# Substitutions in a minibinder against EutP

The target is the ethanolamine utilization protein EutP from Clostridia.

Target sequence: MSKHRVMVVGAVGSGKSTLISALYGGRGEVKKTQALNYNAGSIDTPGEYMENPFFYRALFATSLEAEILLFVQDATRTQSVFPPGFAGAFSRRTIGVVTKTDHPEADPERARGFLKSLGLSGPVVAVSAYTGDGMDELKKLLTQF

Starting binder sequence: NEFEEKAEKLKKEIKELVKKLNDKQLKKFYKLEKATKKWIKENGLPPEAYYFIMTMLYSGIKQ

Predicted complex (target, then binder):
């Protein structure tokens, strides 16, 4: 899939673990993780870490083990899950991922706006793990680095 | 209270870090500071979260 280790960052319920499964592992639903979970091509971070800035330094330290960071924003949320400029704190390549684009309450353009405010070094891609939309584009981006 | 103890340490740290910024970097810092305080309030977080966020963001501003 990718020749680089990818770290996935996002809030609880943002579709982060399902995205990891679609990229690197089995198909279907992925159980919520309560701890850091290292796979062959990815680092899955607990979503609770995004909800408490106390853990942000741990996220940064973990990011040093990855080459690409995916910042995941659920398209149904009306607020950014990340503080402004947050991606600029990281020295690795950063890509934004909008999830749940197939949901009736999704507003993908709102979510893109939130992610674009983070200072990403790379693009924003909208995906649906349910329909597969956008997944090939994301996979191509991960192999370009 | 580990959260408050770390916040106090980071508060002292950010004061020293800000002294190292040039004028352009200071403008970036204050712009992010304003946006960060708004984000903290909108998300119902304690005001001490500012220190955790801004010390993290500093490395991107310094570069």
């Amino acid at each position: 899939m990718s020749k680089h280790r990818v770290m996935v960052v996002g809030a609880v319920g943002s579709g982060k673990s399902t995205l990891i499964s679609a990229l690197y592992g089995g198909r279907g639903e992925v159980k919520k993780t309560q701890a850091l979970n290292y796979n062959a091509g990815s680092i899955d971070t607990p979503g609770e870490y995004m909800e408490n800035p106390f853990f942000y330094r741990a996220l940064f330290a973990t990011s040093l083990e990855a080459e690409i960071l995916l910042f995941v924003q659920d398209a149904t949320r009306t607020q950014s899950v990340f503080p402004p400029g947050f991606a600029g704190a990281f020295s690795r390549r950063t890509i934004g991922v909008v999830t749940k684009t197939d949901h009736p309450e999704a507003d993908p353009e709102r979510a893109r706006g939130f992610l674009k405010s983070l200072g990403l070094s790379g693009p924003v891609v909208a995906v649906s793990a349910y329909t597969g939309d956008g997944m090939d584009e994301l996979k191509k981006l991960l192999t370009q680095f | 209270n580990e959260f408050e103890e770390k916040a106090e340490k980071l508060k002292k740290e950010i004061k020293e870090l800000v002294k190292k910024l040039n004028d352009k970097q200071l403008k970036k810092f204050y712009k992010l500071e304003k946006a960060t305080k708004k984000w903290i309030k909108e998300n119902g977080l304690p005001p001490e979260a500012y220190y955790f966020i801004m010390t993290m963001l500093y490395s991107g501003i310094k570069q």

All structures here, and all verdicts on whether binding rises, falls or holds, come from computation rather than measurement.

## Design 1: Arg2 and Phe32

Problem: The starting binder is the first template, the best design so far. Do arginine in place of its Glu2 and phenylalanine in place of its Leu32 make the predicted association less stable?

Solution: Yes, much less stable. In the template, Glu2 in helix 1 rests against target Phe54, and Leu32 in helix 2 against target Pro84. The variant has no reliable placement, so neither substitution can be singled out.

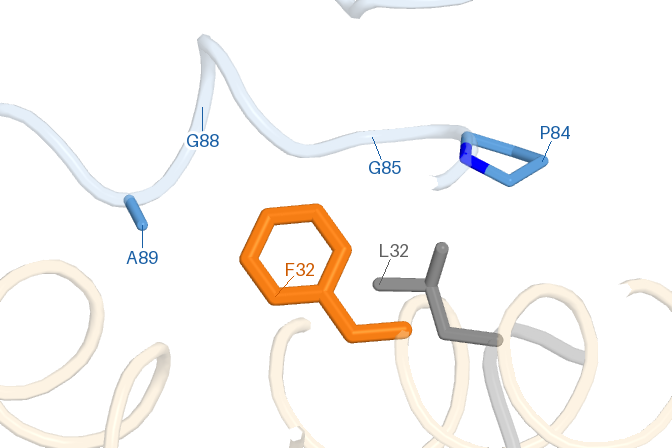
Phenylalanine (orange) in place of Leu32 (gray), with target Pro84, Gly85, Gly88 and Ala89 (blue). The close-ups each come from a single predicted structure, whose polar contacts are dashed; the text goes by what most predictions agree on, which may be fewer bonds.

## Design 2: Tyr2 and Phe36

Problem: Do tyrosine in place of Glu2 and phenylalanine in place of Thr36 leave the predicted affinity intact?

Solution: No, it drops sharply. Thr36 in helix 2 only grazes target Pro84. Aromatic rings might seem to suit that proline and target Phe54, but no convincing complex emerges.

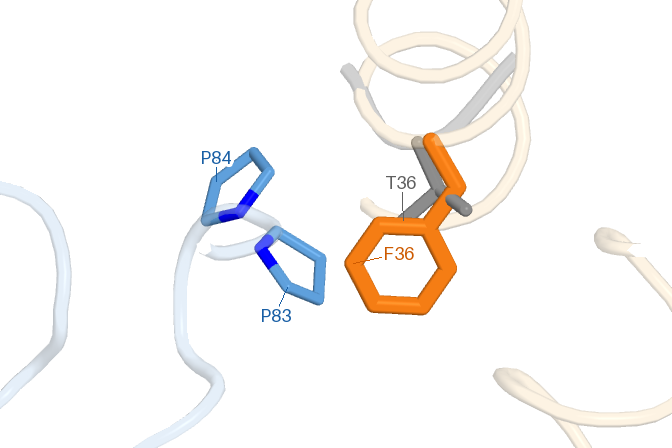
Phenylalanine in place of Thr36, with target Pro83 and Pro84.

## Design 3: Ser13 and Lys32

Problem: Could you tell me whether serine in place of Glu13 and lysine in place of Leu32 improve the modelled affinity?

Solution: No, it falls steeply, and the binding mode becomes uncertain. Serine cannot reproduce the salt bridge from Glu13 in helix 1 to target Arg57, while lysine brings a charge to the nonpolar contact with target Pro84.

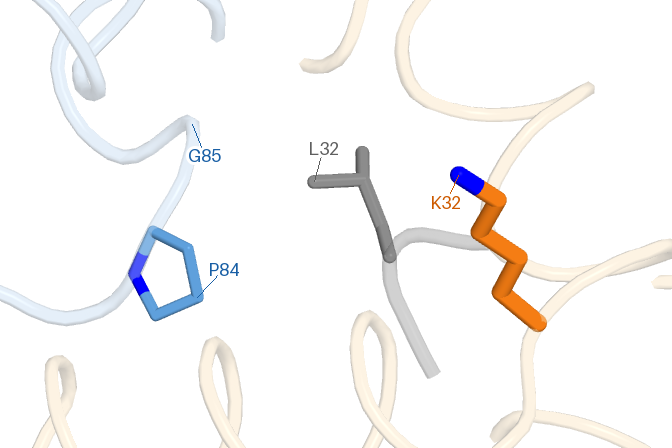
Lysine in place of Leu32, overlaid on the template's pose, with target Pro84 and Gly85.

## Design 4: Ser13 and Met32

Problem: Is the target predicted to be bound less tightly with serine in place of Glu13 and methionine in place of Leu32?

Solution: Yes, less tightly. Ser13 makes no lasting contact, and Met32 meets target Gly85 instead of Pro84. The binder shifts: its Trp39 gains target Val81, but its Phe3 leaves target Phe54, and its Leu45 and Ala49 leave target Pro53. Only position 32 differs from design 3, so the milder loss suggests that an uncharged chain suits it better than lysine.

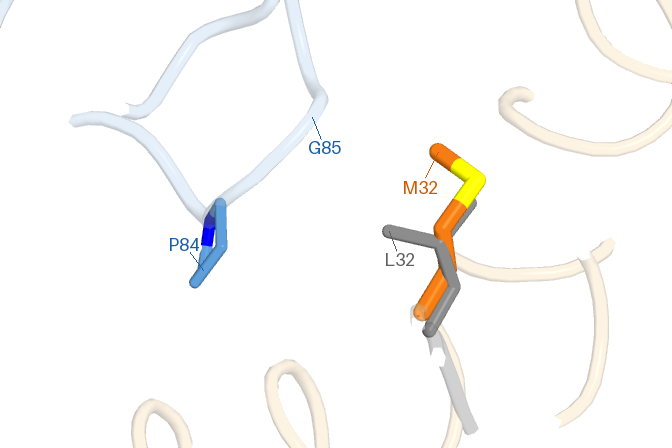
Methionine in place of Leu32, with target Pro84 and Gly85.

## Design 5: Phe32 and Asp56

Problem: Do phenylalanine in place of Leu32 and aspartate in place of Met56 make a better predicted binder?

Solution: No, a far worse one, with no dependable pose. Met56 in helix 3 nestles among target Tyr56, Phe60, Phe86 and Ala89. Burying a carboxylate there is probably costly, though Phe32 also appears in design 1 and may share the blame.

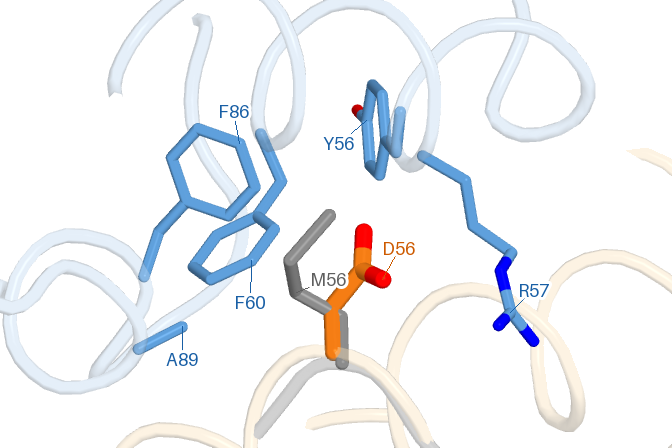
Aspartate in place of Met56, overlaid on the template's pose, with target Tyr56, Arg57, Phe60, Phe86 and Ala89.

## Design 6: Glu10 and Glu45

Problem: I wonder whether glutamate in place of both Leu10 and Leu45 makes a weaker predicted binder?

Solution: Yes, much weaker, and its position is unresolved. Leu10 in helix 1 brushes target Arg57, and Leu45, in the loop before helix 3, covers target Pro53. Two charges may spoil this packing or the binder's own fold.

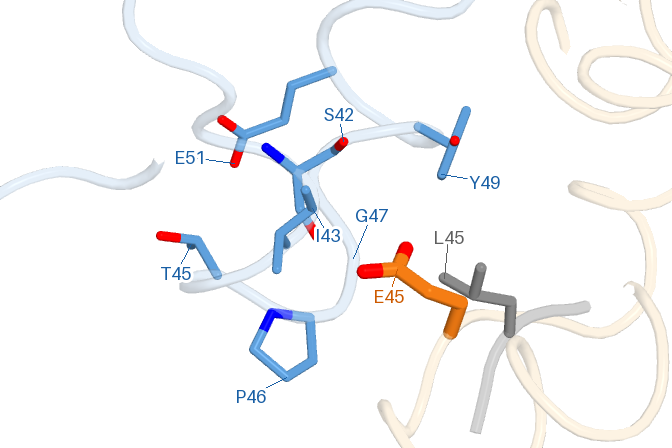
Glutamate in place of Leu45, with target residues including Pro46, Tyr49 and Glu51.

## Design 7: Leu39 and Val56

Problem: Do leucine in place of Trp39 and valine in place of Met56 destabilize the modelled association?

Solution: Yes, severely, leaving no credible pose. Trp39 in helix 2 lies against target Phe82, Pro83 and Pro84 and hydrogen-bonds to the backbone of target Ser80 and Phe82. Leucine has neither its broad ring nor its side-chain donor. Valine also shortens the reach into the target's aromatic patch, so this design alone cannot separate the effects.

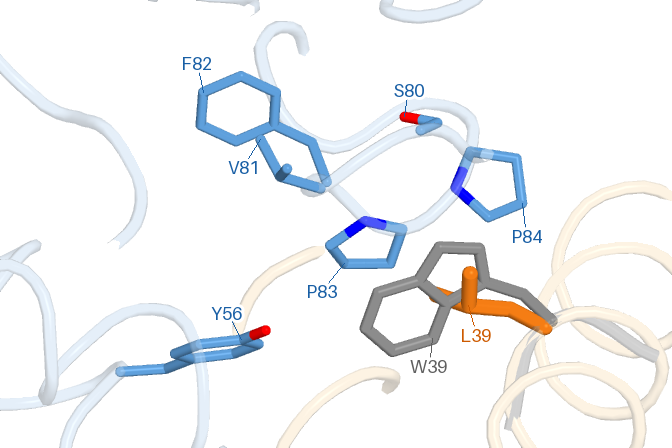
Leucine in place of Trp39, overlaid on the template's pose, with target Tyr56 and Ser80 through Pro84.

## Design 8: Leu2 and Val56

Problem: Does the predicted affinity stay intact with leucine in place of Glu2 and valine in place of Met56?

Solution: It actually increases, and this design becomes the template. Leu2 loses steady contact with the target. Val56 keeps target Tyr56 and adds Arg57, giving up Phe60, Phe86 and Ala89, while binder Ser59 now meets target Phe60. The contacts do not reveal which substitution helps, but valine is evidently acceptable, pointing to the loss of Trp39 as the trouble in design 7.

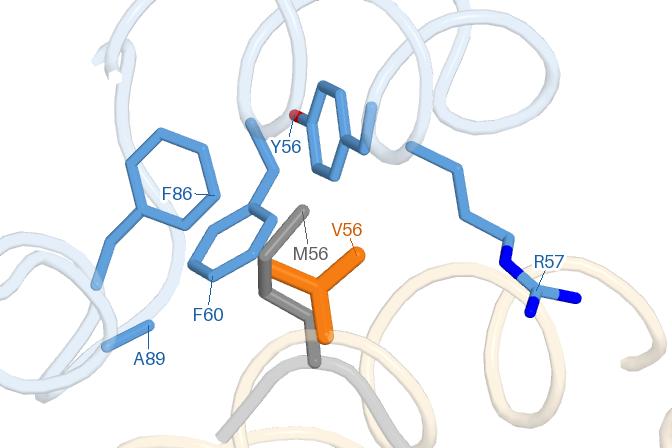
Valine in place of Met56, with target Tyr56, Arg57, Phe60, Phe86 and Ala89.

## Design 9: Val49 and Glu56

Problem: Would you tell me whether valine in place of Ala49 and glutamate in place of Val56 improve the computed affinity?

Solution: No, it drops greatly, and no trustworthy complex forms. Ala49 in helix 3 touches target Pro53, where valine adds bulk. Glu56 repeats the acidic substitution of design 5, suggesting that the aromatic patch disfavors a carboxylate despite nearby target Arg57.

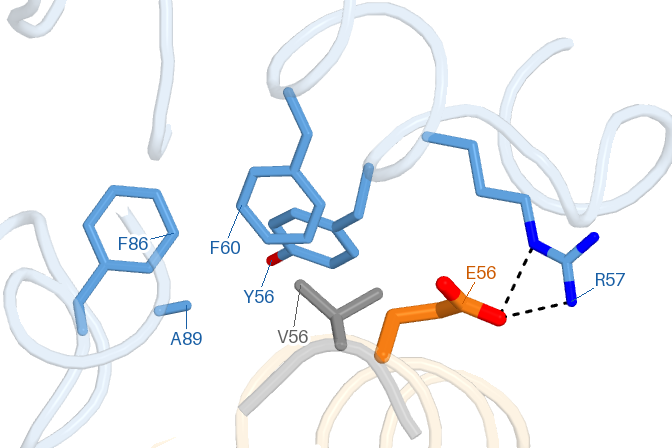
Glutamate in place of Val56, with target Tyr56, Arg57, Phe60, Phe86 and Ala89.

## Design 10: Gln59 and Arg63

Problem: Is looser binding expected with glutamine in place of Ser59 and arginine in place of Gln63?

Solution: No, tighter binding, and the template takes on both substitutions. Gln59 in helix 3 retains the contact with target Phe60. At the binder's tail, Gln63 hardly reaches target Gly88, whereas Arg63 hydrogen-bonds to the backbone of target Gly88 and Phe90 and leans on Ser91. Arginine's length and multiple donors plausibly help, although Gln59 may contribute.

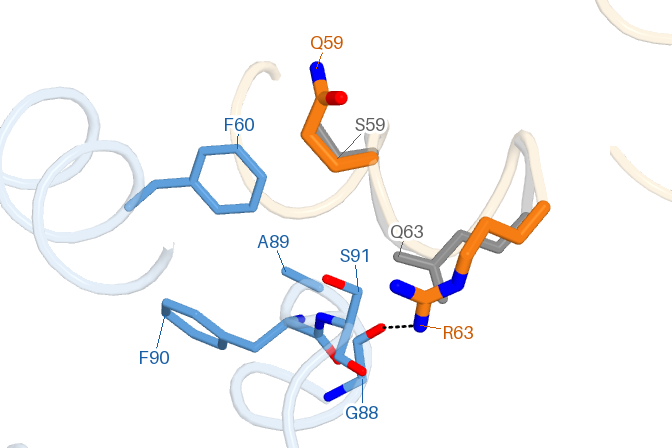
Arginine in place of Gln63 and glutamine in place of Ser59, with target Phe60 and Gly88 through Ser91.

## Design 11: Glu6 and Gln43

Problem: Do glutamate in place of Lys6 and glutamine in place of Asn43 make this a better binder in the model?

Solution: Yes, they do, and both join the template. Glu6 in helix 1 lies against target Phe54 as lysine does, and its charge may better suit target Arg57. Asn43 in helix 2 only skims target Gln79 and Ser80; glutamine, one carbon longer, hydrogen-bonds to Gln79. Binder Glu13 loses its salt bridge to target Arg57, so that pairing seems dispensable.

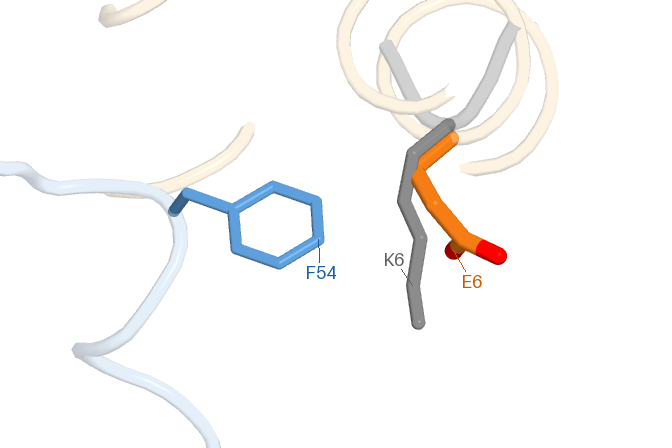
Glutamate in place of Lys6, with target Phe54.

## Design 12: Tyr36 and Val59

Problem: Might you tell me if tyrosine in place of Thr36 and valine in place of Gln59 weaken the predicted binding?

Solution: Yes, considerably. Yet Tyr36 gains packing against target Pro83 and Pro84 and a hydrogen bond to the Pro84 backbone, Val59 keeps target Phe60, and binder Glu13 regains its salt bridge. These contacts do not explain the loss: a fuller interface is no guarantee of a better prediction.

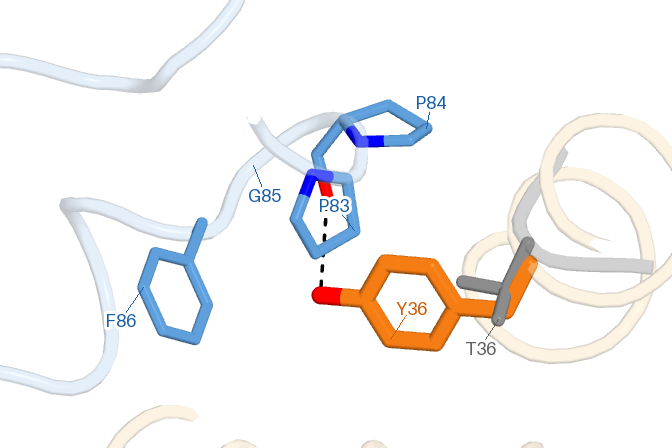
Tyrosine in place of Thr36, with target Pro83 through Phe86.

## Design 13: Val10 and Thr49

Problem: Do valine in place of Leu10 and threonine in place of Ala49 make the computed association less stable?

Solution: No, stability is about the same, and the template stays. The shorter Val10 mostly withdraws from target Arg57, while binder Phe52 and Thr55 now contact it. Thr49 keeps target Pro53. Since threonine resembles valine in shape, Glu56 looks the likelier culprit in design 9.

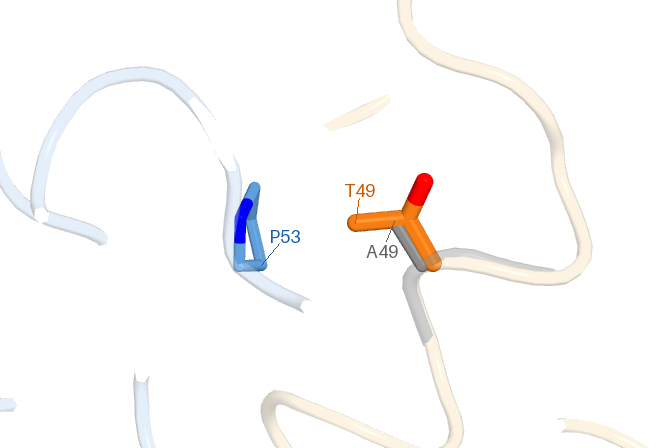
Threonine in place of Ala49, with target Pro53.

## Design 14: Lys36 and Trp53

Problem: Do lysine in place of Thr36 and tryptophan in place of Ile53 preserve the predicted affinity?

Solution: No, it plummets, and the binder finds no settled position. Ile53 in helix 3 fits among target Pro53, Tyr56 and Pro83, where tryptophan may be too large. Lysine is also suspect, since designs 2 and 12 likewise enlarge position 36 and fare badly.

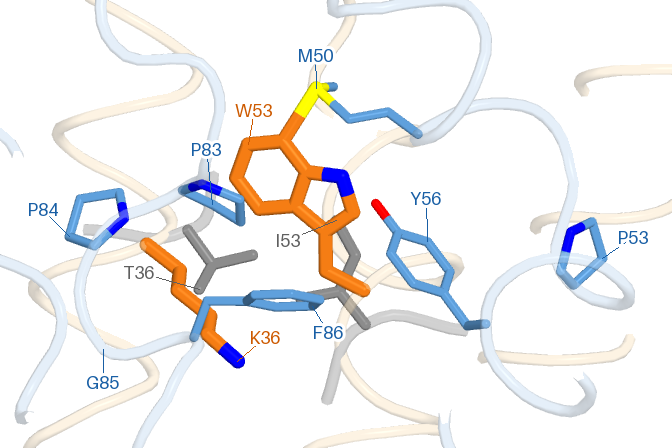
Tryptophan in place of Ile53 and lysine in place of Thr36, with target residues including Pro53, Tyr56, Pro83 and Pro84.

## Design 15: Asp13 and Tyr60

Problem: Could you say whether aspartate in place of Glu13 and tyrosine in place of Gly60 improve the expected affinity?

Solution: No, it drops. Asp13 loses glutamate's faint contact with target Arg57. Gly60 in helix 3 scarcely meets target Gly88 and Ala89, while tyrosine covers both and Gly85. Binder Phe52 and Gln59 gain target Arg57 and Ala89, respectively, but binder Leu57 loses target Phe86. The ring may improve the rim at the expense of central packing.

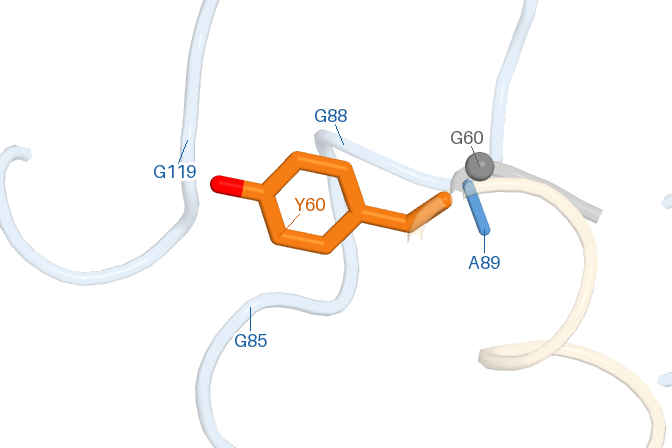
Tyrosine in place of Gly60, with target Gly85, Gly88, Ala89 and Gly119.

## Design 16: Tyr45 and Met55

Problem: Will the modelled grip on the target loosen with tyrosine in place of Leu45 and methionine in place of Thr55?

Solution: No, it tightens, giving a new template. Tyr45 keeps leucine's contact with target Pro53, adds packing against target Glu51 and hydrogen-bonds to its backbone. Met55 in helix 3, like threonine, only brushes target Arg57. Binder Phe52 gains target Arg57, and binder Val56 gains target Phe86. Tyrosine's ring and hydroxyl offer the likelier explanation, though it is not tested alone.

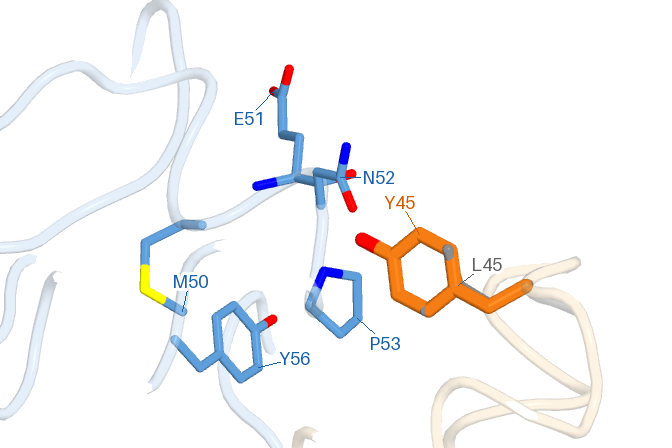
Tyrosine in place of Leu45, with target Met50 through Pro53 and Tyr56.

## Design 17: Arg35 and Asn39

Problem: Do arginine in place of Ala35 and asparagine in place of Trp39 yield a better predicted binder?

Solution: No, a far worse one that cannot be reliably placed. Ala35 in helix 2 sits against target Pro84, where arginine may crowd it. Asparagine can donate hydrogen bonds but lacks tryptophan's reach and flat surface, echoing design 7.

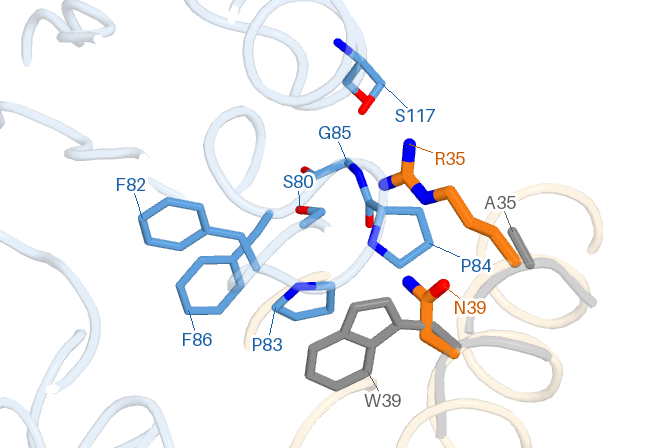
Asparagine in place of Trp39 and arginine in place of Ala35, overlaid on the template's pose, with target residues including Ser80, Phe82, Pro83 and Pro84.

## What the target wants

Design 16 is the best overall, predicted to bind far better than the starting binder, with a confidently modelled interface. It carries Leu2, Glu6, Gln43, Tyr45, Met55, Val56, Gln59 and Arg63.

Final binder sequence: NLFEEEAEKLKKEIKELVKKLNDKQLKKFYKLEKATKKWIKEQGYPPEAYYFIMMVLYQGIKR

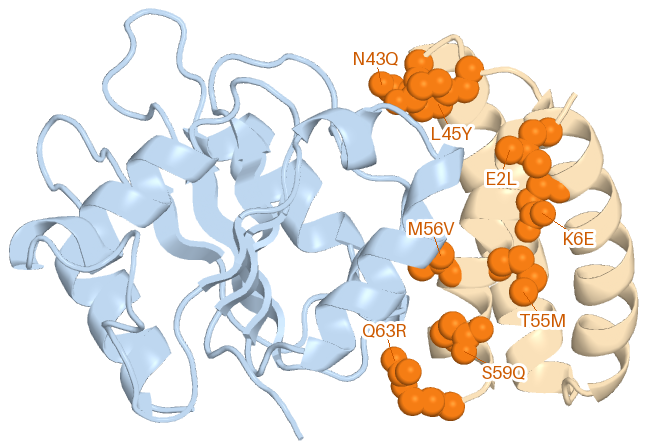
The final complex, with the target pale blue, the binder pale orange and the substituted side chains as orange spheres.

The predictions favor a nonpolar center. Binder Trp39 supplies a broad ring and backbone hydrogen bonding along target Ser80 through Pro84, with small Ala35 alongside. Binder Ala49, Phe52, Ile53, Val56 and Leu57 cover the surface formed by target Pro53, Phe54, Tyr56, Phe60, Pro83 and Phe86. Binder Phe3, Leu10 and Gln59 add packing against target Phe54, Arg57 and Phe60, respectively.

At the edges, they favor polar groups with enough reach. Binder Gln43 hydrogen-bonds to target Gln79, Tyr45 to the backbone of target Glu51, and Arg63 to the backbone of target Gly88 through Phe90. In the final model, binder Glu6 also forms a salt bridge with target Arg57.

The predictions disfavor replacing binder Trp39 or Leu32, putting an acid at position 56 and enlarging Thr36. They more tentatively discourage bulk at 35, 53 and 60 and acids at 10 and 45. Because all substitutions come in pairs, these preferences remain inferences, firmest where several designs agree.